# Two Helices on a Four-Helix Bundle: A Minibinder, Mutant by Mutant

Our target today is a four helix bundle protein from Phycisphaerae.

Target sequence: MAEINSYRDLIAWQKAYALGKHVYALASTLPDAERFGLVASIRRLSYSISSHIAQGYGRGNTQDYIWFLKQARGDIYVLDTQLMFALDFRYLEEQAYRKAKSELDEAERVLAGLIRSIGGKGT

Starting binder, a 66-residue minibinder: MSKAEKFLEDYDKLVDAYDDWLDENPDGDLSDFEKDYKENGDDDVSPEIAEEFFQEIRAILEHLAQ

Co-folded model of the target and the binder:
Amino acid sequence: MAEINSYRDLIAWQKAYALGKHVYALASTLPDAERFGLVASIRRLSYSISSHIAQGYGRGNTQDYIWFLKQARGDIYVLDTQLMFALDFRYLEEQAYRKAKSELDEAERVLAGLIRSIGGKGT
Amino acid sequence: MSKAEKFLEDYDKLVDAYDDWLDENPDGDLSDFEKDYKENGDDDVSPEIAEEFFQEIRAILEHLAQ
Repeated sequence: MAEINSYRDLIAWQKAYALGKHVYALASTLPDAERFGLVASIRRLSYSISSHIAQGYGRGNTQDYIWFLKQARGDIYVLDTQLMFALDFRYLEEQAYRKAKSELDEAERVLAGLIRSIGGKGT
Repeated sequence: MSKAEKFLEDYDKLVDAYDDWLDENPDGDLSDFEKDYKENGDDDVSPEIAEEFFQEIRAILEHLAQ
């Protein structure tokens, strides 16, 4: 029985929410010099990805939903870039980066698949 | 292959299959695809993952129809 009664039951939302919790905590390990830079930005992105998925679910039509899902995917790409800066600036060890990157890639792939499946042949 | 990697691989295969099927069946719906997939789908895709895919897409499309 399919019991999806809320946006919280969506796999894409669950992956984005788990990613968000992880990178929010990871942002706290960055230097205090980045408090208003990468830390603030990563924390904001940690919330926004799953929030866009939830917001799209609340719109009640396919075109609006796809638009918000694409916003979430865009935020994933911004987060991906900022994690690479954190690695290259040596704020993150390779192991910590690879774990976050793996979760980010999972969320991105599920989200991209959802966008394709709902948007399909241009409906 | 880890469980997470298997999940993503199977999910991608299902998305690709549905997308391709819709191109060939423009008047079809998810129920039509699910029936076809159970008869003709990829044996390497986990049945549990396929069921999760169908349930999620079905629930979203039903929600959007309201």

Everything here is computed, not measured: a structure prediction model supplies the complexes, and each effect comes from comparing its interface scores, so whether any of these designs really binds is unknown.

## Helix 3 and the middle of helix 1

We begin with F53L + I57M, two replacements on the binder's helix 3. Judged against the starting design, our current lead, this mutant is predicted to confer diminished binding to the target. Before the change, F53 only grazes the target's S117, while I57 sits firmly against it. Afterwards the model finds no placement it trusts. Losing the aromatic ring at 53 may matter, but the two replacements arrive together, so neither can be blamed alone. The starting design stays in the lead.

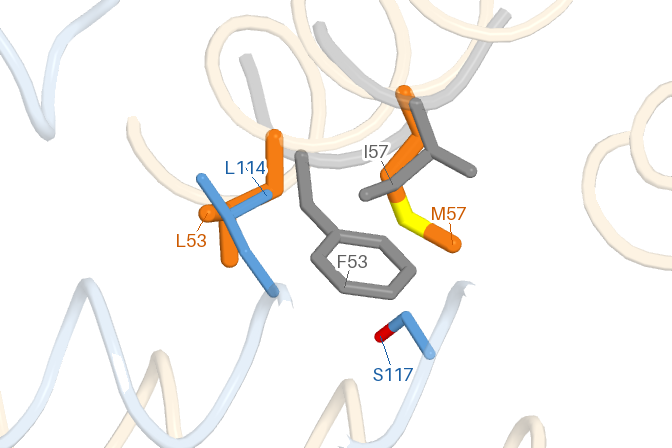
Close-up of F53L and I57M near the target's L114 and S117, with old side chains gray, new ones orange and the target's residues blue. The close-ups each come from a single predicted structure, whose polar contacts are dashed; a bond that most other predictions lack is treated as absent in the text.

Next comes V15Y + H63K, one replacement on each of the binder's helices 1 and 3. The binder with this pair is predicted to underperform the current lead. V15 had nestled against the target's G113 and R116; H63 had packed on the target's Y57 and hydrogen-bonded to its backbone. With both changed, the predicted complex loses its definition. Tyrosine is much bulkier than valine, so crowding is a fair guess, though the pair leaves the blame shared. The lead is unchanged.

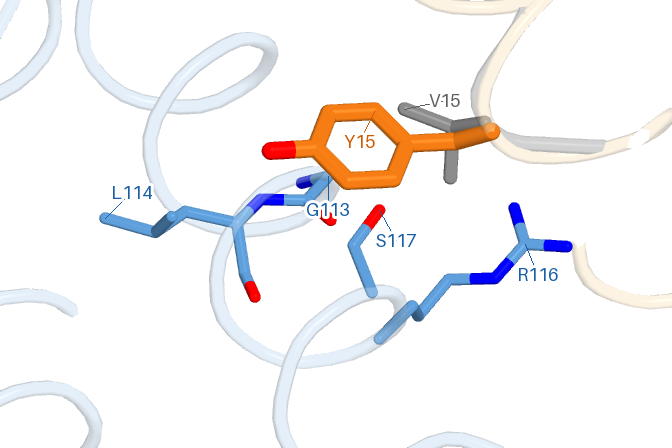
Close-up of V15Y, the variant laid onto the earlier design's pose, with the target's G113, L114, R116 and S117.

Now F53L + E56Y, both on helix 3. A note on this one: it is predicted to weaken affinity for the target. E56 starts out packed against the target's I4, L10 and I11, with its side chain hydrogen-bonded to the backbone of I11. In the mutant, neither replaced residue has a reliable position. Tyrosine lacks glutamate's acidic group, which may cost that hydrogen bond, but F53L is present too. We keep the current lead.

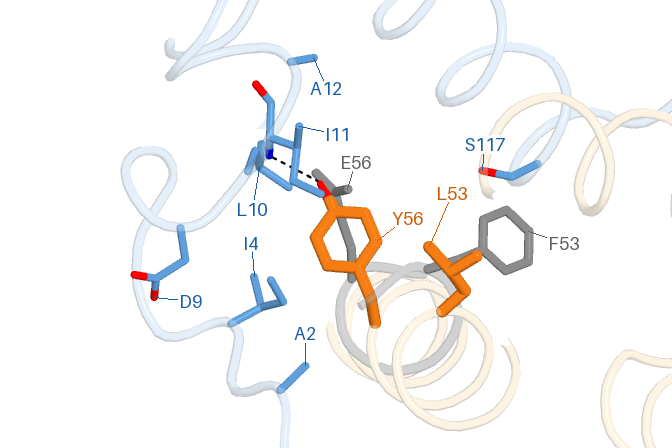
Close-up of F53L and E56Y, with target residues including I4, L10, I11, A12 and S117.

Staying on helix 3, we take E52L + F53Y. When these are introduced into the current lead, predicted binding to the target improves. Y53 now packs on the target's S117 and hydrogen-bonds to it, where F53 made only glancing contact. The tyrosine's hydroxyl, which phenylalanine lacks, plausibly makes the difference. L52 has no lasting contact of its own, and nearby I57 picks up the target's I118. The pair is never split, so the credit stays shared. This mutant becomes the current lead.

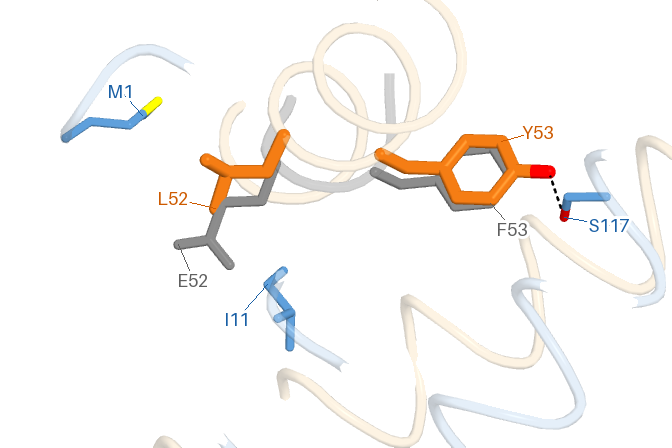
Close-up of E52L and F53Y, with the target's M1, I11 and S117.

## The start of helix 1 and its partners

L8V + I57V trims one side chain on helix 1 and reshapes another on helix 3. Relative to the current lead, this mutant probably binds about the same, by the model's estimate. V8 keeps L8's contacts with the target's E106 and R109. V57 holds S117 but lets go of I118. Elsewhere, F7 gains the target's K15 and Y11 loses G113. Valine is still greasy, which may be why so little changes. The lead stands.

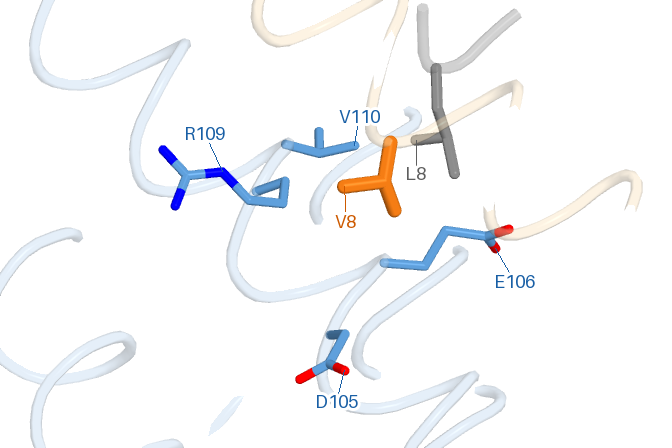
Close-up of L8V, with the target's D105, E106, R109 and V110.

L8I + L64V is another pair of aliphatic swaps, on helices 1 and 3. With it, the predicted association of this binder with the target seems to hold, roughly level with the lead. I8 touches the same E106 and R109 as before. V64 stays on the target's N61 and T62 but no longer reaches Y65, perhaps simply because valine is shorter. The current lead carries on.

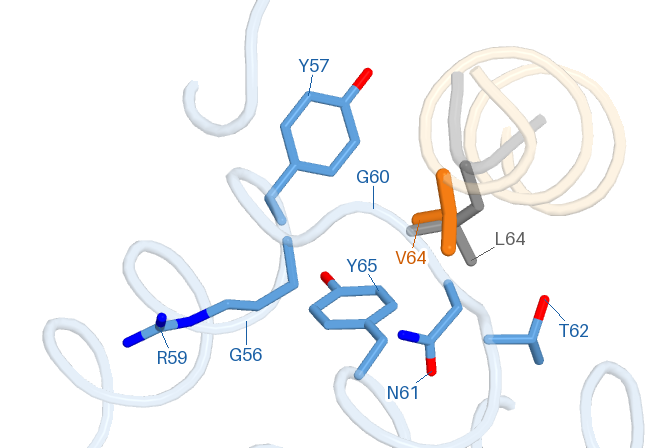
Close-up of L64V, with target residues including Y57, N61, T62 and Y65.

L8V + D19E keeps us on helix 1. Judged against the current lead, this mutant confers improved binding to the target, again as a prediction. V8 packs on the target's D105 and R109. E19 keeps its salt bridge with R116 and its packing on K121, but gives up D19's salt bridge with K121. A4 gains S102 and E106, and F7 gains K15, while Y11, Y18 and I57 each lose a contact. That mixed ledger doesn't clearly explain the gain, nor divide it between the two replacements. This is the new current lead.

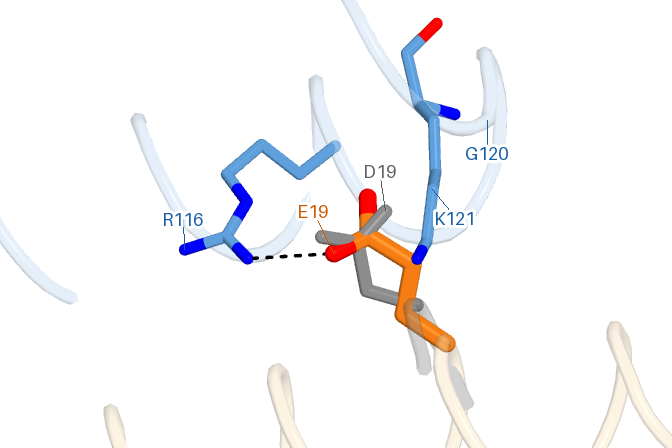
Close-up of D19E, with the target's R116, G120 and K121.

## Charge and packing across both helices

D12S + E56R changes an acid on each contacting helix. The binder with this pair is predicted to underperform the current lead by a wide margin. D12 had packed on the target's R109 and formed a salt bridge with it; E56 had sat on L10 and I11, its side chain hydrogen-bonded to the backbone of I11 and A12. Neither replacement settles into a dependable pose. Serine has no charge to offer R109, and arginine reverses the charge at 56, so both could plausibly hurt. The lead stays put.

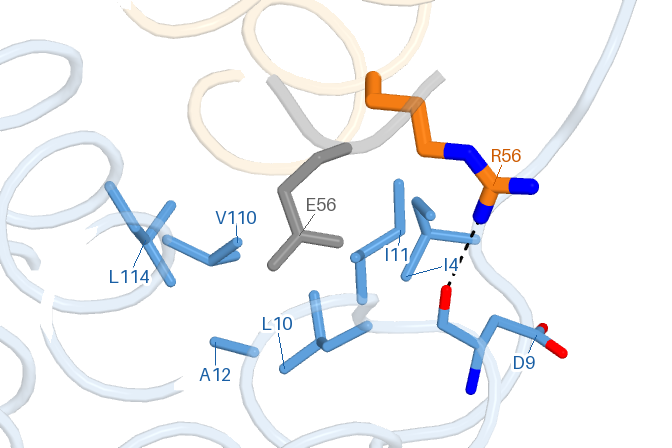
Close-up of E56R, with target residues including D9, L10, I11, A12 and L114.

V8N + V15Y works along helix 1 alone. A note here: it is predicted to weaken affinity for the target severely. V8 had rested on the target's D105 and R109, V15 on G113 and R116. Now the model can't place the interface with conviction. Asparagine swaps a greasy contact for a polar one and tyrosine adds bulk; either may contribute, and the pair can't say which. The current lead survives.

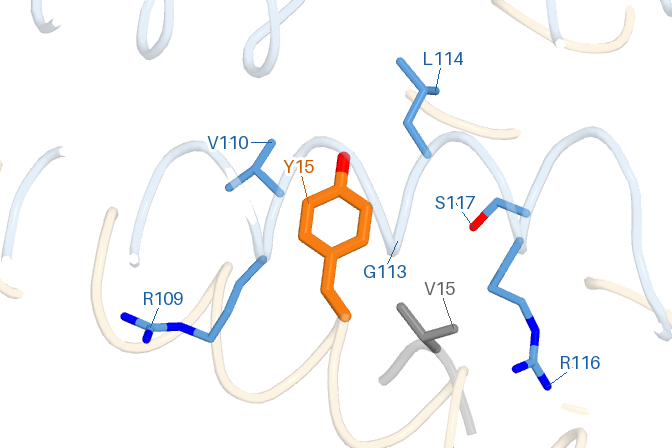
Close-up of V15Y, with target residues including R109, G113, L114 and R116.

E56H + I57M sits on neighboring positions of helix 3. When the two are introduced into the current lead, predicted binding to the target declines sharply. E56 brings the contacts we have just seen; I57 packs on the target's L114 and S117. Both sets vanish from any pose worth trusting. Histidine lacks glutamate's acidic side chain, a possible cause, but for now the replacements are entangled. The lead doesn't move.

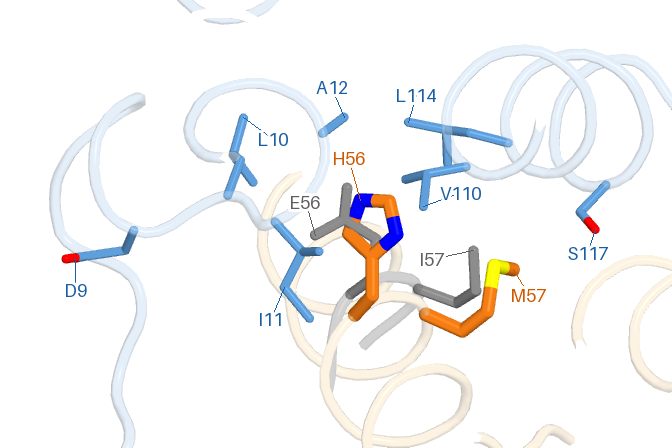
Close-up of E56H and I57M, with target residues including L10, I11, A12, L114 and S117.

I60F is a single replacement, further along helix 3. Relative to the current lead, it probably binds about the same, the model suggests. I60 packs on the target's Y57, Y65 and L114; F60 keeps the last two and trades Y57 for I118. Neighboring L64 loses T62. One large hydrophobic side chain stands in for another, which may be why the pocket tolerates it. We retain the current lead.

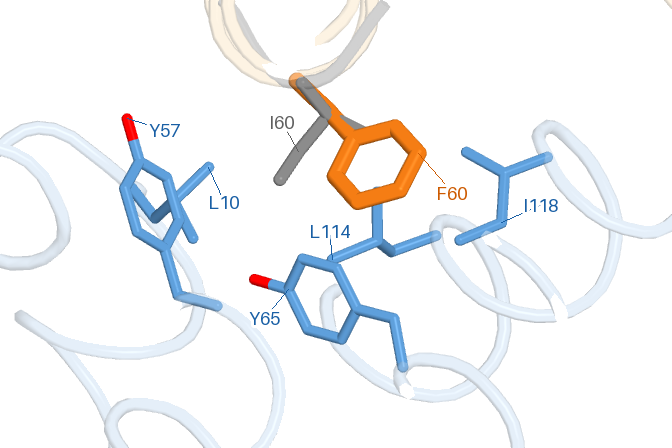
Close-up of I60F, with the target's L10, Y57, Y65, L114 and I118.

V15H + E56Y returns to two familiar positions, one on each helix. With it, the predicted association of this binder with the target seems to deteriorate badly. V15's packing on G113 and R116, and E56's contacts with L10, I11 and the backbone of I11 and A12, have no trustworthy replacement. Histidine is bigger and more polar than valine, and tyrosine again lacks the acid, but their shares can't be separated. The lead remains.

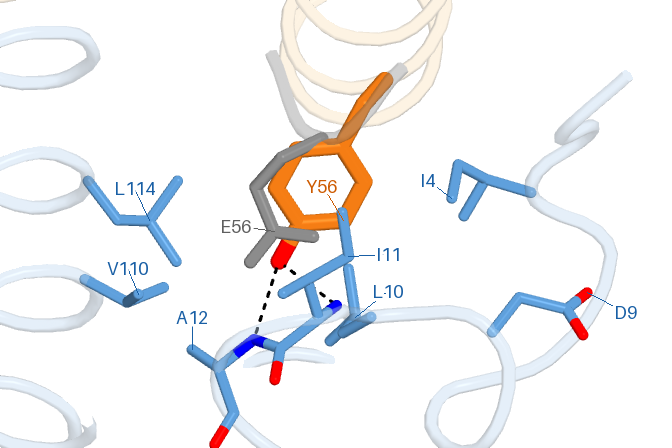
Close-up of E56Y, with target residues including I4, L10, I11, A12 and L114.

## Position 57 and the flanks

Here is I57M by itself on helix 3. Judged against the current lead, it confers greatly improved binding to the target, as predicted. The contacts don't account for the size of that. M57 keeps S117 but drops L114; L64 exchanges N61 for I118, and A4 loses E106. The result does clarify an earlier one: on this same background, adding E56H turns a large gain into a large loss, so E56H looks like the damaging half of that pair. I57M goes forward as the current lead.

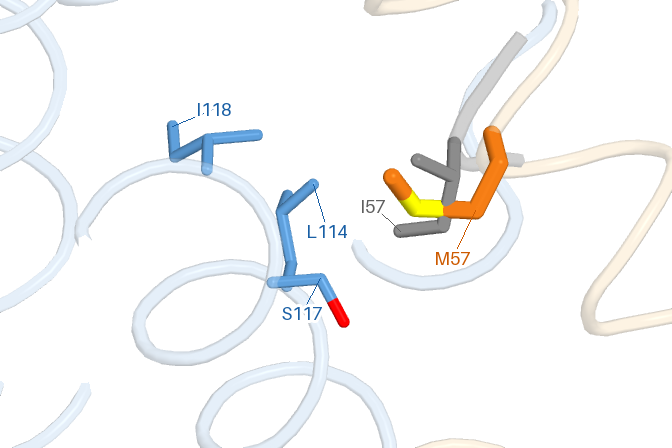
Close-up of I57M, with the target's L114, S117 and I118.

A4G + K35A pairs the beginning of helix 1 with a site on helix 2. The binder with both is predicted to fall far short of the current lead. A4 packs on the target's S102; G4 merely brushes E106. Position 35 has no lasting contact before or after. Glycine offers no side chain to pack and loosens helices, a plausible reason, although K35A isn't cleared. The lead holds.

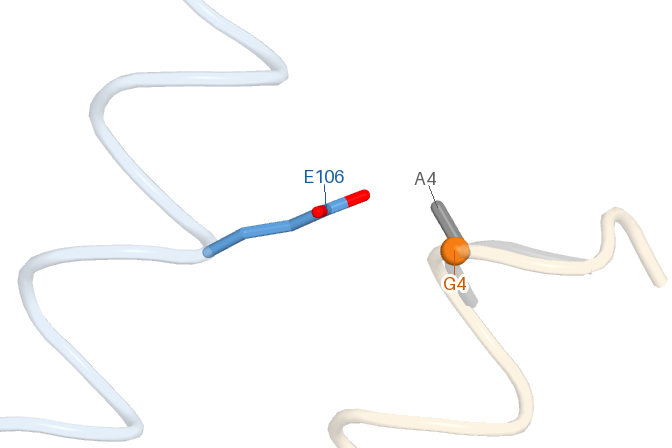
Close-up of A4G, the old binder laid onto the new pose, with the target's E106.

D23E + A59G touches the far end of helix 1 and the latter part of helix 3. A note on this pair: it is predicted to weaken affinity for the target greatly. E23 preserves D23's salt bridge with the target's K121. A59, however, had packed on D9, and G59 has just a faint touch on I4. E19 also loses its hydrogen bond to the backbone of K121, though A4 and L64 gain contacts. Glycine's missing side chain may contribute, but the drop isn't fully explained. The lead is kept.

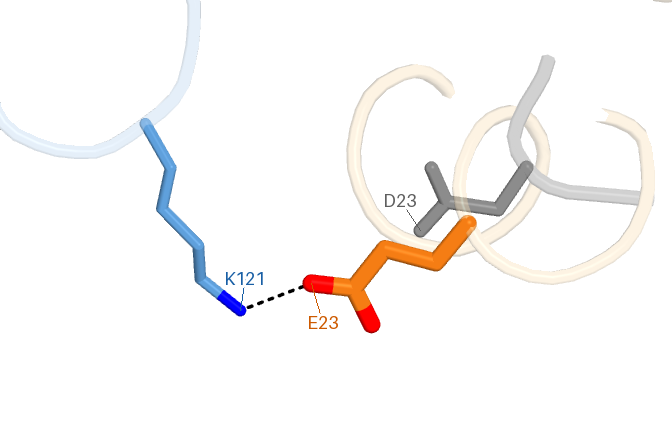
Close-up of D23E, with the target's K121.

F7V stands alone on helix 1. When it is introduced into the current lead, predicted binding to the target declines drastically. F7 packs on the target's K15, E106 and V110; with V7, the model has no firm answer for where the binder sits. Valine is much smaller and has no ring, so it probably can't fill the same space. The current lead is kept.

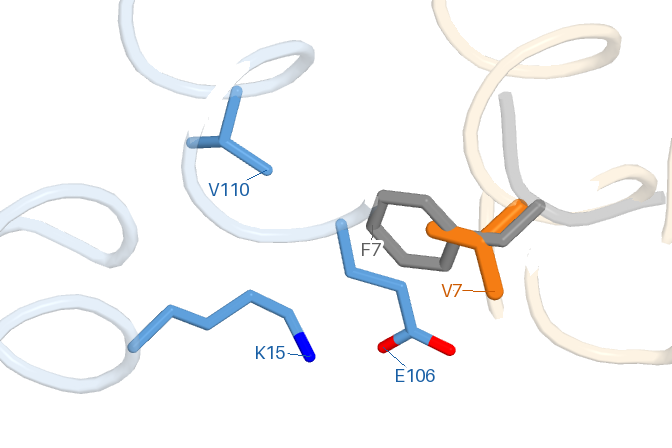
Close-up of F7V, the variant laid onto the earlier design's pose, with the target's K15, E106 and V110.

The overall best is therefore the mutant that I57M produced, carrying L8V + D19E + E52L + F53Y + I57M relative to the start. It is predicted to bind far better than the starting design, with a confidently modelled interface.

Final binder: MSKAEKFVEDYDKLVDAYEDWLDENPDGDLSDFEKDYKENGDDDVSPEIAELYFQEMRAILEHLAQ

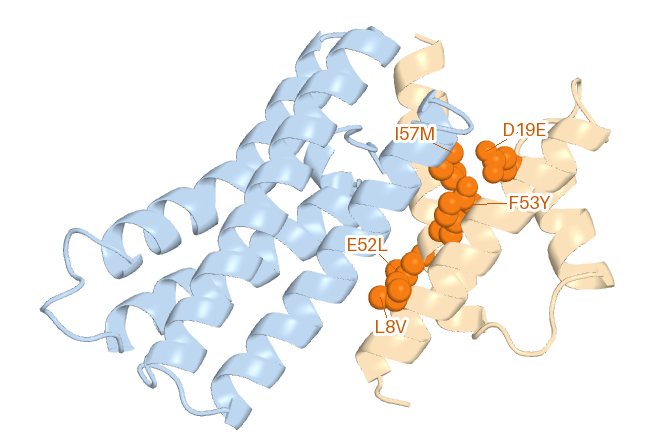
The whole final complex, target pale blue and binder pale orange, with the side chains that differ from the start as orange spheres.

## What this target wants from a binder

The predictions favor two binder helices, 1 and 3, sharing the work.

On helix 1, they favor a large aromatic at 7, against the target's K15, E106 and V110; valine there fails on its own. Position 8 accepts leucine, isoleucine or valine, while asparagine is suspect, having been tried only beside V15Y. Position 15 seems to want something small and greasy: tyrosine and histidine both accompany losses, always with a partner. Acids at 12, 16, 19 and 23 suit the target's basic R109, R116 and K121.

On helix 3, glutamate at 56 looks most valuable, reaching the backbone of I11 and A12. Tyrosine, arginine and histidine all coincide with losses there, and the histidine case is the clearest. Tyrosine at 53 suits S117, though its gain is shared with E52L. Methionine at 57 helps greatly in the later background, but not beside F53L or E56H, so context matters. Position 60 needs a large hydrophobic, and isoleucine or phenylalanine will do.

Finally, be wary of glycine at 4 and 59, and of lysine at 63. Each appears only in a losing pair, so these are cautions rather than rules.